# A nanobody against a helical face of ribonuclease P protein component 4

An arginine flanked by leucines marks the site examined here, a helical, positively charged face of ribonuclease P protein component 4 from Methanocella. The binder was a nanobody, numbered sequentially along its chain. All structures and binding effects below were predicted, and none came from measurement.

Target sequence: MKGKSKKGRDQRSFNVDLANQRIERLFEMAAEVYPERPDLADRYVDIARRISMRHRVSIPRELKRNVCKDCYAYLRPGSNARVRADGHNVVITCLKCGGVRRYPYK

Starting nanobody: QVQLVESGGGLVQAGGSLRLACIASGRDFILLVMAWFRQAPGKEREFVAAIDLILENTYYGESVKGRFTISRDNAKNTVYLQMNRLKPEDTAVYFCAAHIDYDLDVDPPENYDFWGQGTQVTVSS

A model of the two together, with the target as the first chain:
């Protein structure tokens, strides 16, 4: 007997949309500050991850590649992350913690 | 730790205007929302207005919609409350509040981690 009202569902949809907007903006902010404040970029993506978990919304796949899966640092290719192709995958190495992840091209 | 300091309160006649300011200071903080609440004697703390510091969306309590405007200074950790067409029932202590929590609801006072000491606004008839 734990039914949600129609208003509850409308609020959930609004909250999901708001959460997605905050996540996208936080990743933009991380990219902007990274050259001067990589520590602040890390904090911005940490906030985005927590919003994603709190509201159960996925971080877009393209943006997930800018976060280390092991140490959660913001990853800037060519700076603190190395990106290589191995024929079938994009291979991303976090230079802070050594974590390696492979992502299929498709 | 974040400190919030309000200013701009005072005595004003009905129909007048006031502008409140709230300055956030501290070390290594990222605020997600800043808000104004008010409390009249004998009453519960009431939500007045909030601003989402990431997206800059603004929110207002029903009793102040159309009369009050919340804004921020992009270069500073400062939020303003412009209060126009003031009424005697706007008389209260106005509190600045802020949170770093990831909850999206802006009107419950329990969602706010930091509070200022408050500034008195008195509207005479």
């Amino acid at each position: 007997m734990k039914g949600k009202s129609k208003k509850g569902r409308d609020q959930r949809s609004f909250n999901v949309d708001l959460a997605n907007q905050r996540i996208e903006r936080l990743f933009e902010m991380a990219a902007e500050v990274y050259p001067e404040r990589p520590d602040l970029a890390d904090r911005y993506v940490d906030i985005a991850r927590r919003i994603s978990m709190r509201h159960r919304v996925s971080i877009p796949r393209e943006l997930k590649r800018n976060v280390c899966k092991d140490c959660y640092a913001y990853l800037r290719p060519g700076s603190n992350a190395r990106v290589r192709a191995d024929g079938h995958n994009v291979v991303i190495t976090c230079l802070k913690c050594g974590g390696v992840r492979r992502y299929p091209y498709k | 730790q974040v400190q919030l300091v309000e200013s701009g309160g005072g005595l004003v006649q009905a129909g007048g205007s006031l502008r409140l300011a709230c300055i956030a200071s501290g070390r290594d903080f990222i605020l997600l929302v800043m808000a104004w609440f008010r409390q009249a004697p004998g009453k519960e703390r009431e939500f007045v207005a909030a601003i989402d510091l990431i997206l800059e969306n603004t929110y207002y309590g029903e009793s102040v919609k159309g009369r009050f405007t919340i804004s921020r200074d992009n270069a500073k950790n400062t939020v303003y409350l412009q209060m126009n067409r003031l009424k005697p029932e706007d008389t209260a202590v106005y509190f600045c509040a802020a949170h770093i929590d990831y909850d999206l609801d802006v009107d419950p006072p329990e969602n706010y981690d930091f509070w200022g000491q408050g500034t008195q606004v008195t509207v005479s008839s």

In the starting model, the nanobody's CDR1 lay against the target around Ile47, CDR2 met the target's Arg22, and CDR3 reached from the target's Asn15 to Arg54. Every substitution was made in the nanobody, and each variant was compared with the incumbent, the best design up to that point.

## The Arg22 and Ile47 surfaces

Relative to the starting design, Asp52Thr + Leu104Pro made the predicted interaction much weaker. Asp52 in CDR2 had formed a salt bridge with the target's Arg22, while Leu104 in CDR3 had packed against Asn15, Leu18, Ala19, Arg22 and His55. No reliable pose emerged, so the loss of charge could not be separated from proline's constraint on the loop.

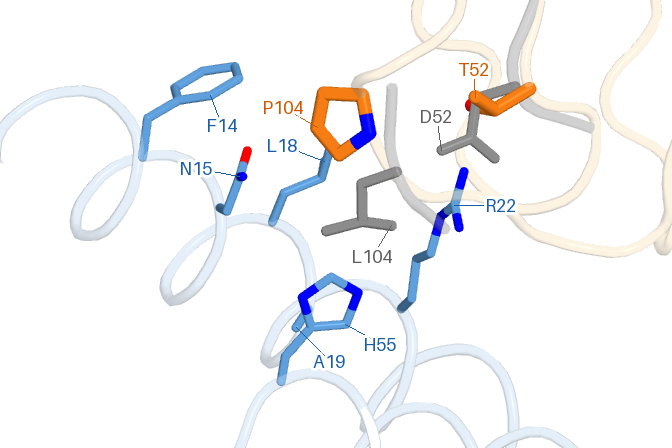
Asp52Thr + Leu104Pro overlaid on the earlier pose near Leu18, Arg22 and His55, with old side chains gray, new ones orange and target residues blue. Each close-up shows one of several predicted models, with close polar atoms joined by dashes; the discussion ignores those that don't recur across predictions.

Engineered into the incumbent, Leu32Tyr + Leu104Tyr loosened modelled binding. Position 32 in CDR1 lost the target's Ile47, and Tyr104 settled on Phe14, Leu18 and Arg22. The nanobody shifted, costing its Ile30 and Ile54 some packing, which suggested that one or both rings were too bulky.

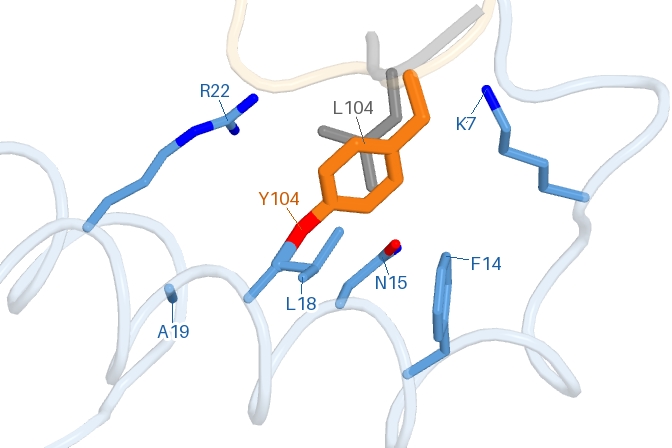
Leu104Tyr near target Phe14, Leu18 and Arg22, with the earlier binder overlaid on the new pose.

Within the nanobody, Ile30Glu + Asp103Ser decreased predicted affinity. Ile30 in CDR1 had covered the target's Leu40, Arg43, Tyr44 and Ile47. Glutamate gained a salt bridge to Arg43 but gave up Leu40 and Tyr44, while Ser103 lost CDR3's aspartate link to Arg54. The new charge pair apparently did not repay these losses.

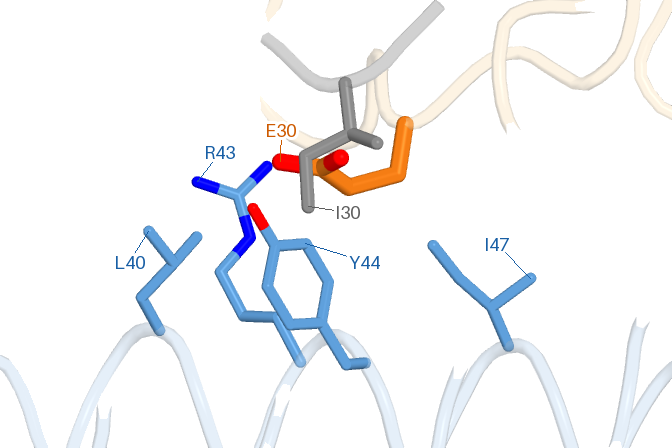
Ile30Glu beside target Leu40, Arg43, Tyr44 and Ile47.

## The helix from Arg43 to His55

With Asp28Glu + Tyr102Asn in place, the model indicated plausibly poorer binding. Asp28 in CDR1 had made a backbone hydrogen bond with the target's Arg43, which glutamate only grazed. Tyr102 in CDR3 had packed against Ile47, Arg50 and Ile51, with a backbone hydrogen bond to His55. Asparagine merely brushed Arg22 and His55, and the shifted pose disturbed packing in all three loops.

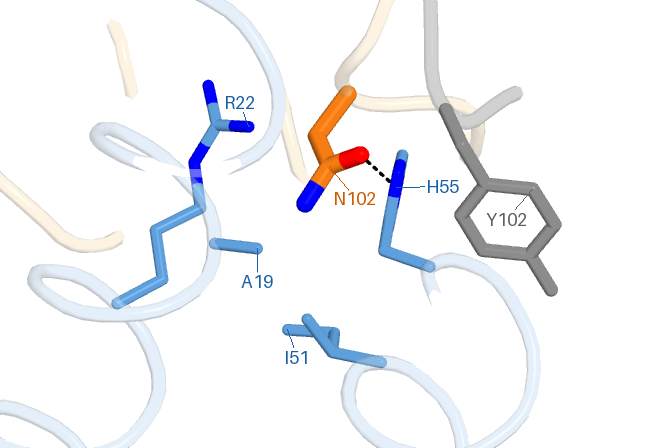
Tyr102Asn near target Arg22, Ile51 and His55, with the earlier binder overlaid on the new pose.

The predicted effect of Asp52Arg + Tyr102Phe was to reduce binding sharply. No dependable pose remained. Phenylalanine removed only a hydroxyl, whereas Arg52 put a positive charge where an acid had paired with the target's Arg22, making repulsion the likelier explanation.

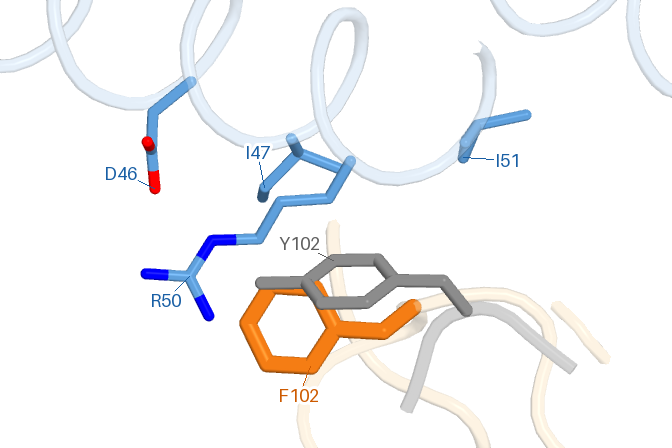
Tyr102Phe beside target Ile47, Arg50 and Ile51.

The modelled interaction of Asp28Glu + Leu32Tyr lost much of the incumbent's strength. Glu28 traded the target's Arg43 for a salt bridge with Arg50, and Tyr32 again left Ile47. The pose moved and CDR1 found new contacts, but the nanobody's Ile30 lost Leu40 and Arg43, and its Ile54 lost Met29.

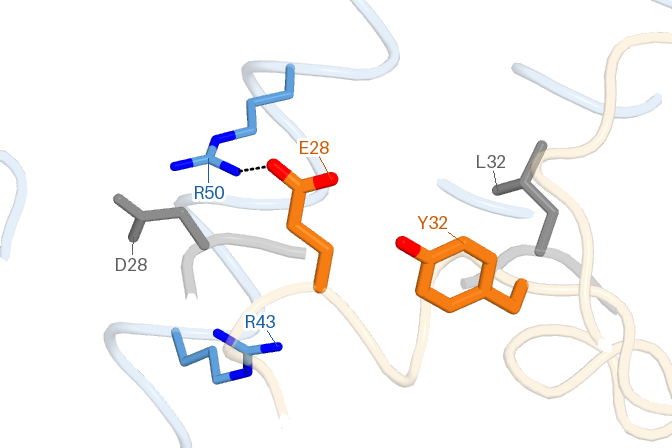
Asp28Glu + Leu32Tyr near target Arg43 and Arg50, with the earlier binder overlaid on the new pose.

Relative to the incumbent, Phe29Val + Asp103Glu made the computed interaction stronger. Position 29 in CDR1 only skimmed the target's Arg43 before and after, and Glu103 retained the salt bridge with Arg54. A longer acid might have reached that arginine more comfortably, but the contacts did not explain the gain. Both substitutions were carried forward.

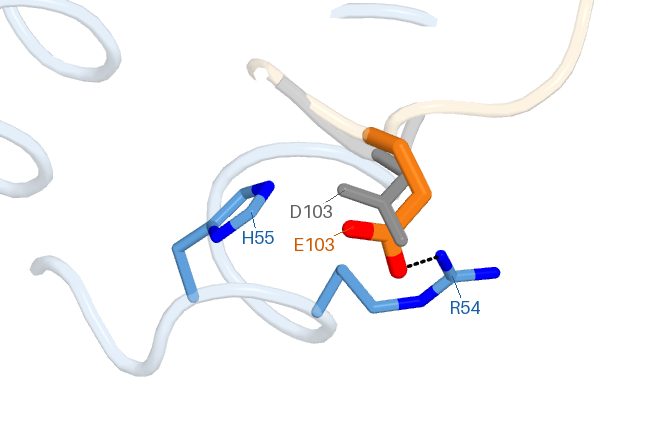
Asp103Glu beside target Arg54 and His55.

## CDR2 and its neighboring loops

Introduced into the new incumbent, Asp52Arg + Leu55Glu greatly loosened predicted binding. Leu55 in CDR2 had rested on the target's Gln21, Arg22 and Arg25. An acid might seem suited to those arginines, but it replaced a nonpolar contact while position 52 reversed its charge, and no trustworthy pose was found.

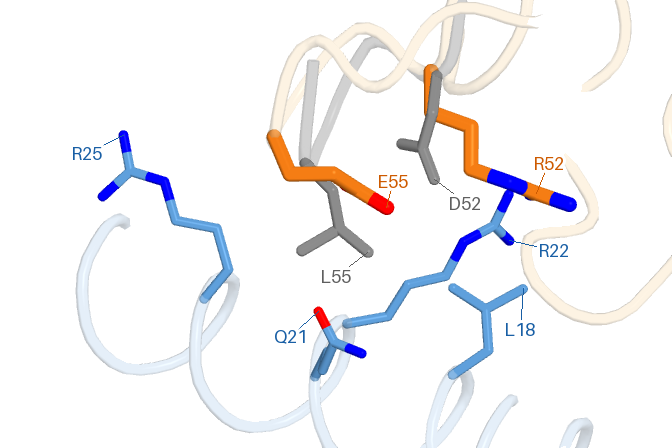
Asp52Arg + Leu55Glu overlaid on the earlier pose near target Gln21, Arg22 and Arg25.

The Leu32Gln + Leu55Tyr changes decreased expected affinity severely. One put a polar amide where leucine had met the target's Ile47, and the other put a large ring at the Gln21, Arg22 and Arg25 contact. The pose became uncertain even with Asp52 intact, suggesting that at least one leucine mattered.

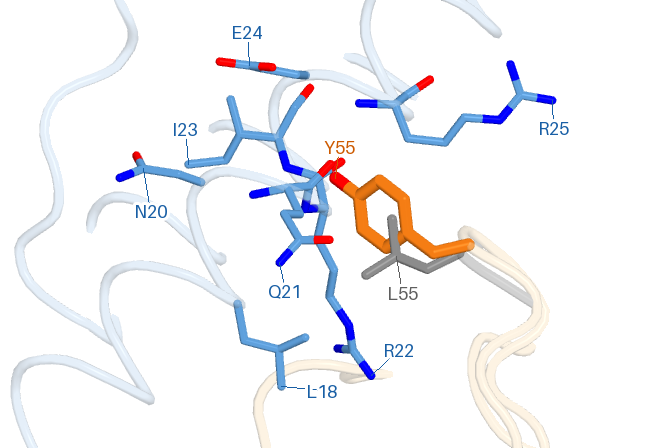
Leu55Tyr overlaid on the earlier pose near target Gln21, Arg22 and Arg25.

With Tyr102Ser + Glu103Gln, the nanobody plausibly bound about as well as before in the model. Serine lost the target's Ile47 and Arg50, but kept Ile51 and the backbone bond to His55, and added a hydrogen bond to Arg54. Gln103 lay against Arg54 without a salt bridge. Neither the ring nor that charge appeared indispensable in this combination, although the incumbent was retained.

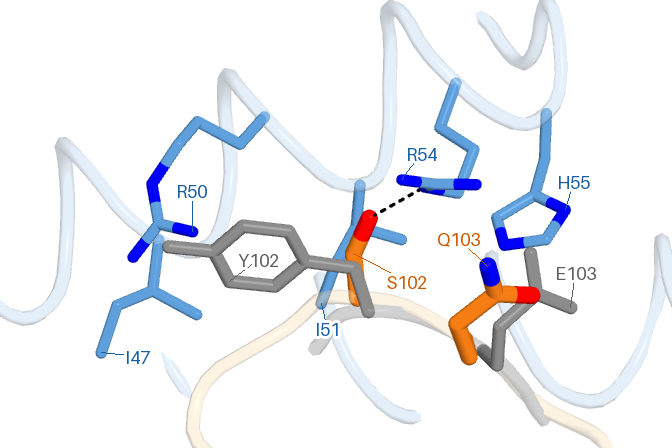
Tyr102Ser + Glu103Gln beside target Ile51, Arg54 and His55.

What Ile30Arg + Asp52Pro did to predicted binding was to reduce it heavily. Arginine brought positive charge to the largely nonpolar patch beside the target's Arg43, and proline removed the acid facing Arg22. Either could have accounted for the absence of a credible pose.

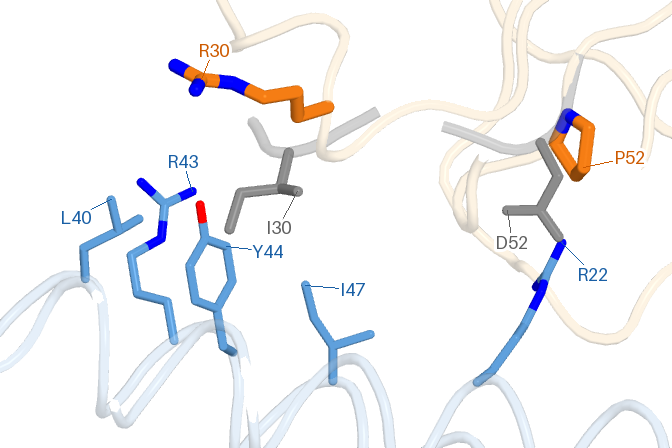
Ile30Arg + Asp52Pro overlaid on the earlier pose near target Arg22, Leu40, Arg43, Tyr44 and Ile47.

The computed interaction of Leu55Gln + Asn57Gly fell far below the incumbent's. Gln55 kept the target's Gln21 and Arg22 but lost Arg25, and Gly57 gave up a glancing contact with Leu18. These modest losses did not fully explain the drop; glycine may also have made CDR2 more flexible.

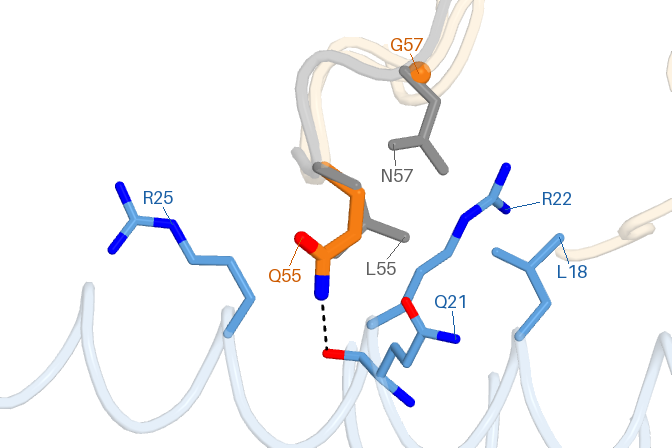
Leu55Gln + Asn57Gly beside target Leu18, Gln21, Arg22 and Arg25.

## CDR3 around Ile51 and Arg54

Compared with the incumbent, Tyr59His + Tyr102Trp made the modelled interaction weaker. Position 59 in CDR2 lost a faint contact with the target's Leu18. Trp102 left Ile47 and Arg50 to lie against Arg22, Ile51 and His55. The nanobody's Ile54 gained Arg22, but its Leu104 lost Asn15, Leu18 and Arg22, possibly crowded out by the indole.

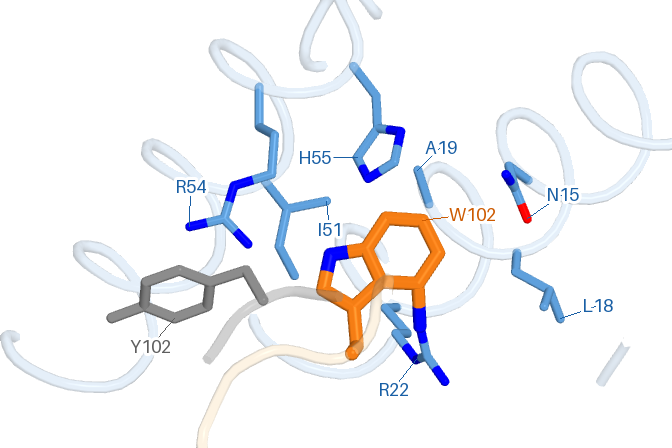
Tyr102Trp among target Leu18, Arg22, Ile51 and His55.

Engineered into the incumbent, Tyr102Thr + Asp107Ala tightened predicted binding. Threonine gave up the target's Ile47 but preserved packing on Arg50 and Ile51 and the backbone bond to His55. Like serine, it suggested that a small hydroxyl-bearing residue suited this spot. Position 107 in CDR3 had no stable target contact in either form, though an indirect contribution remained possible. Both substitutions were adopted.

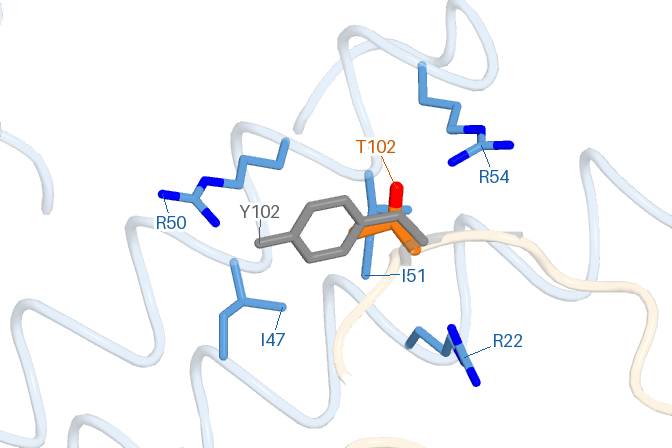
Tyr102Thr beside target Ile47, Arg50 and Ile51.

Within this updated nanobody, Ile54Asp + Thr102Val markedly decreased computed affinity, leaving no reliable pose. Ile54 in CDR2 had covered the target's Arg22, Arg25, Leu26 and Met29, and burying an acid against the last two would probably be costly. Valine kept threonine's shape without its hydroxyl, a change whose own effect was unresolved.

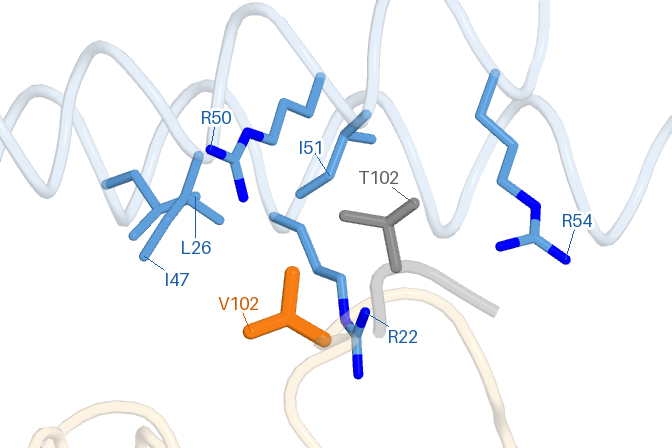
Thr102Val overlaid on the earlier pose near target Arg50, Ile51 and Arg54.

Carrying Thr102Glu + Glu103Trp, the nanobody was predicted to bind less well. Glu102 kept the target's Arg50 and formed a salt bridge with Arg54, but lost Ile51 and the His55 backbone bond. Trp103 turned to Arg22, and the nanobody's Asp101 also parted from Arg54. Relocating the acid apparently did not compensate.

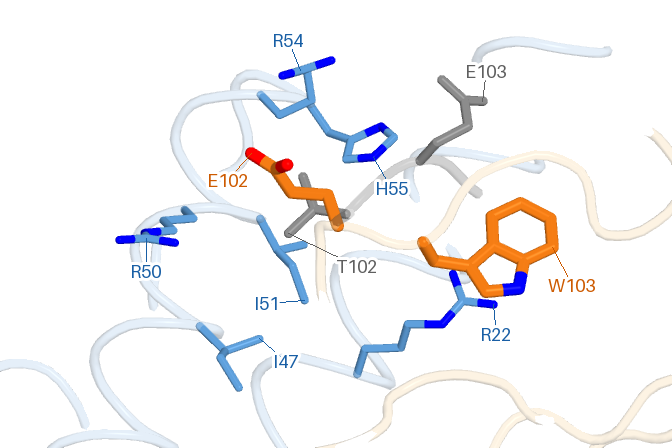
Thr102Glu + Glu103Trp near target Arg22, Arg50 and Arg54.

The modelled effect of Ile30Tyr + Leu104Ile was a large reduction in binding. Tyr30 kept the target's Tyr44 and Ile47 but lost Leu40 and Arg43, while Ile104 lost Arg22. The nanobody's Thr102 also lost its bond to His55, and its Lys76 approached the like-charged Arg25. Both replacements could still pack, so shape probably mattered as well as hydrophobicity.

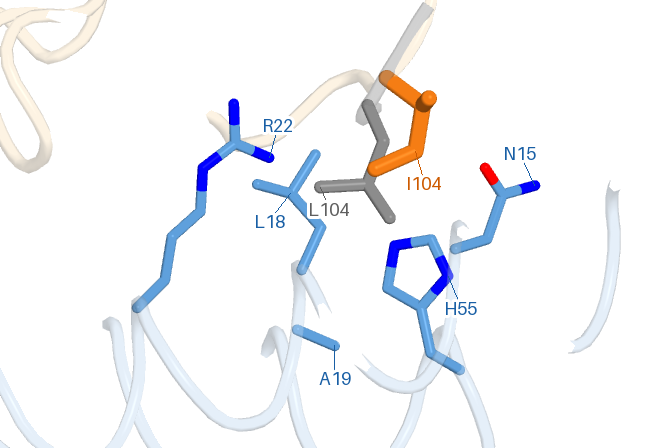
Leu104Ile beside target Asn15, Leu18, Arg22 and His55.

The predicted interaction of His99Met + Asp101Asn gained strength over the incumbent. Neither new CDR3 residue held a lasting target contact, and Asn101 gave up aspartate's salt bridge with the target's Arg54, which stayed paired with the nanobody's Glu103. The contacts offered no explanation for the gain, and both substitutions were kept.

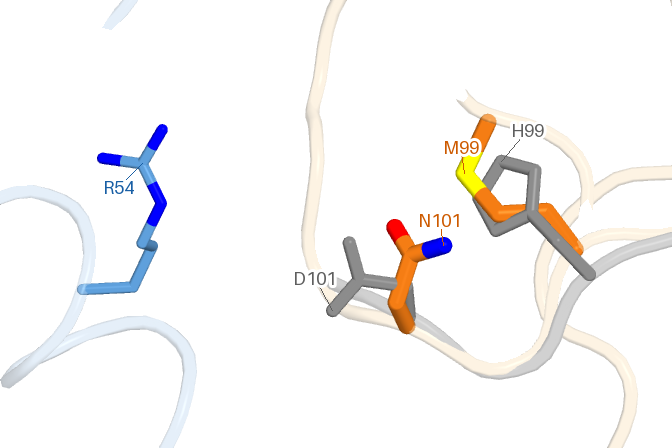
His99Met + Asp101Asn with target Arg54.

## The interface as a whole

The best design combined Phe29Val + His99Met + Asp101Asn + Tyr102Thr + Asp103Glu + Asp107Ala. Its predicted binding far exceeded that of the starting nanobody, and its interface was modelled with confidence.

Final nanobody: QVQLVESGGGLVQAGGSLRLACIASGRDVILLVMAWFRQAPGKEREFVAAIDLILENTYYGESVKGRFTISRDNAKNTVYLQMNRLKPEDTAVYFCAAMINTELDVAPPENYDFWGQGTQVTVSS

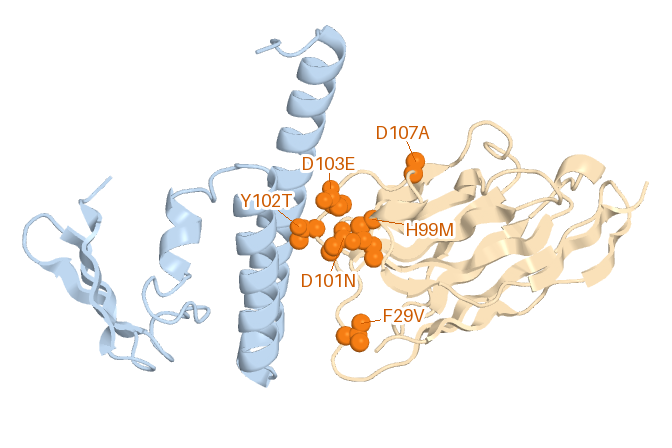
The final complex, with the target pale blue, the nanobody pale orange and side chains differing from the start shown as orange spheres.

Because substitutions came in pairs, preferences at single positions remained inferences. The predictions favored an acid at nanobody position 52, facing the target's Arg22: every variant lacking that aspartate lost a reliable pose. They also favored aliphatic side chains, with Ile30 and Leu32 at the target's Ile47 patch, Ile54 over Leu26 and Met29, Leu55 along Gln21, Arg22 and Arg25, and Leu104 between Leu18 and His55.

Elsewhere, the models favored Asp28 beside the target's Arg43, where the final design also formed a salt bridge. They preferred a small hydroxyl-bearing residue at 102 that preserved the His55 backbone bond, and Glu103 facing Arg54 with no need for a second acid at 101. They disfavored added positive charge near the target's arginines, aromatic or polar replacements at the aliphatic positions, and new salt bridges obtained at the expense of packing.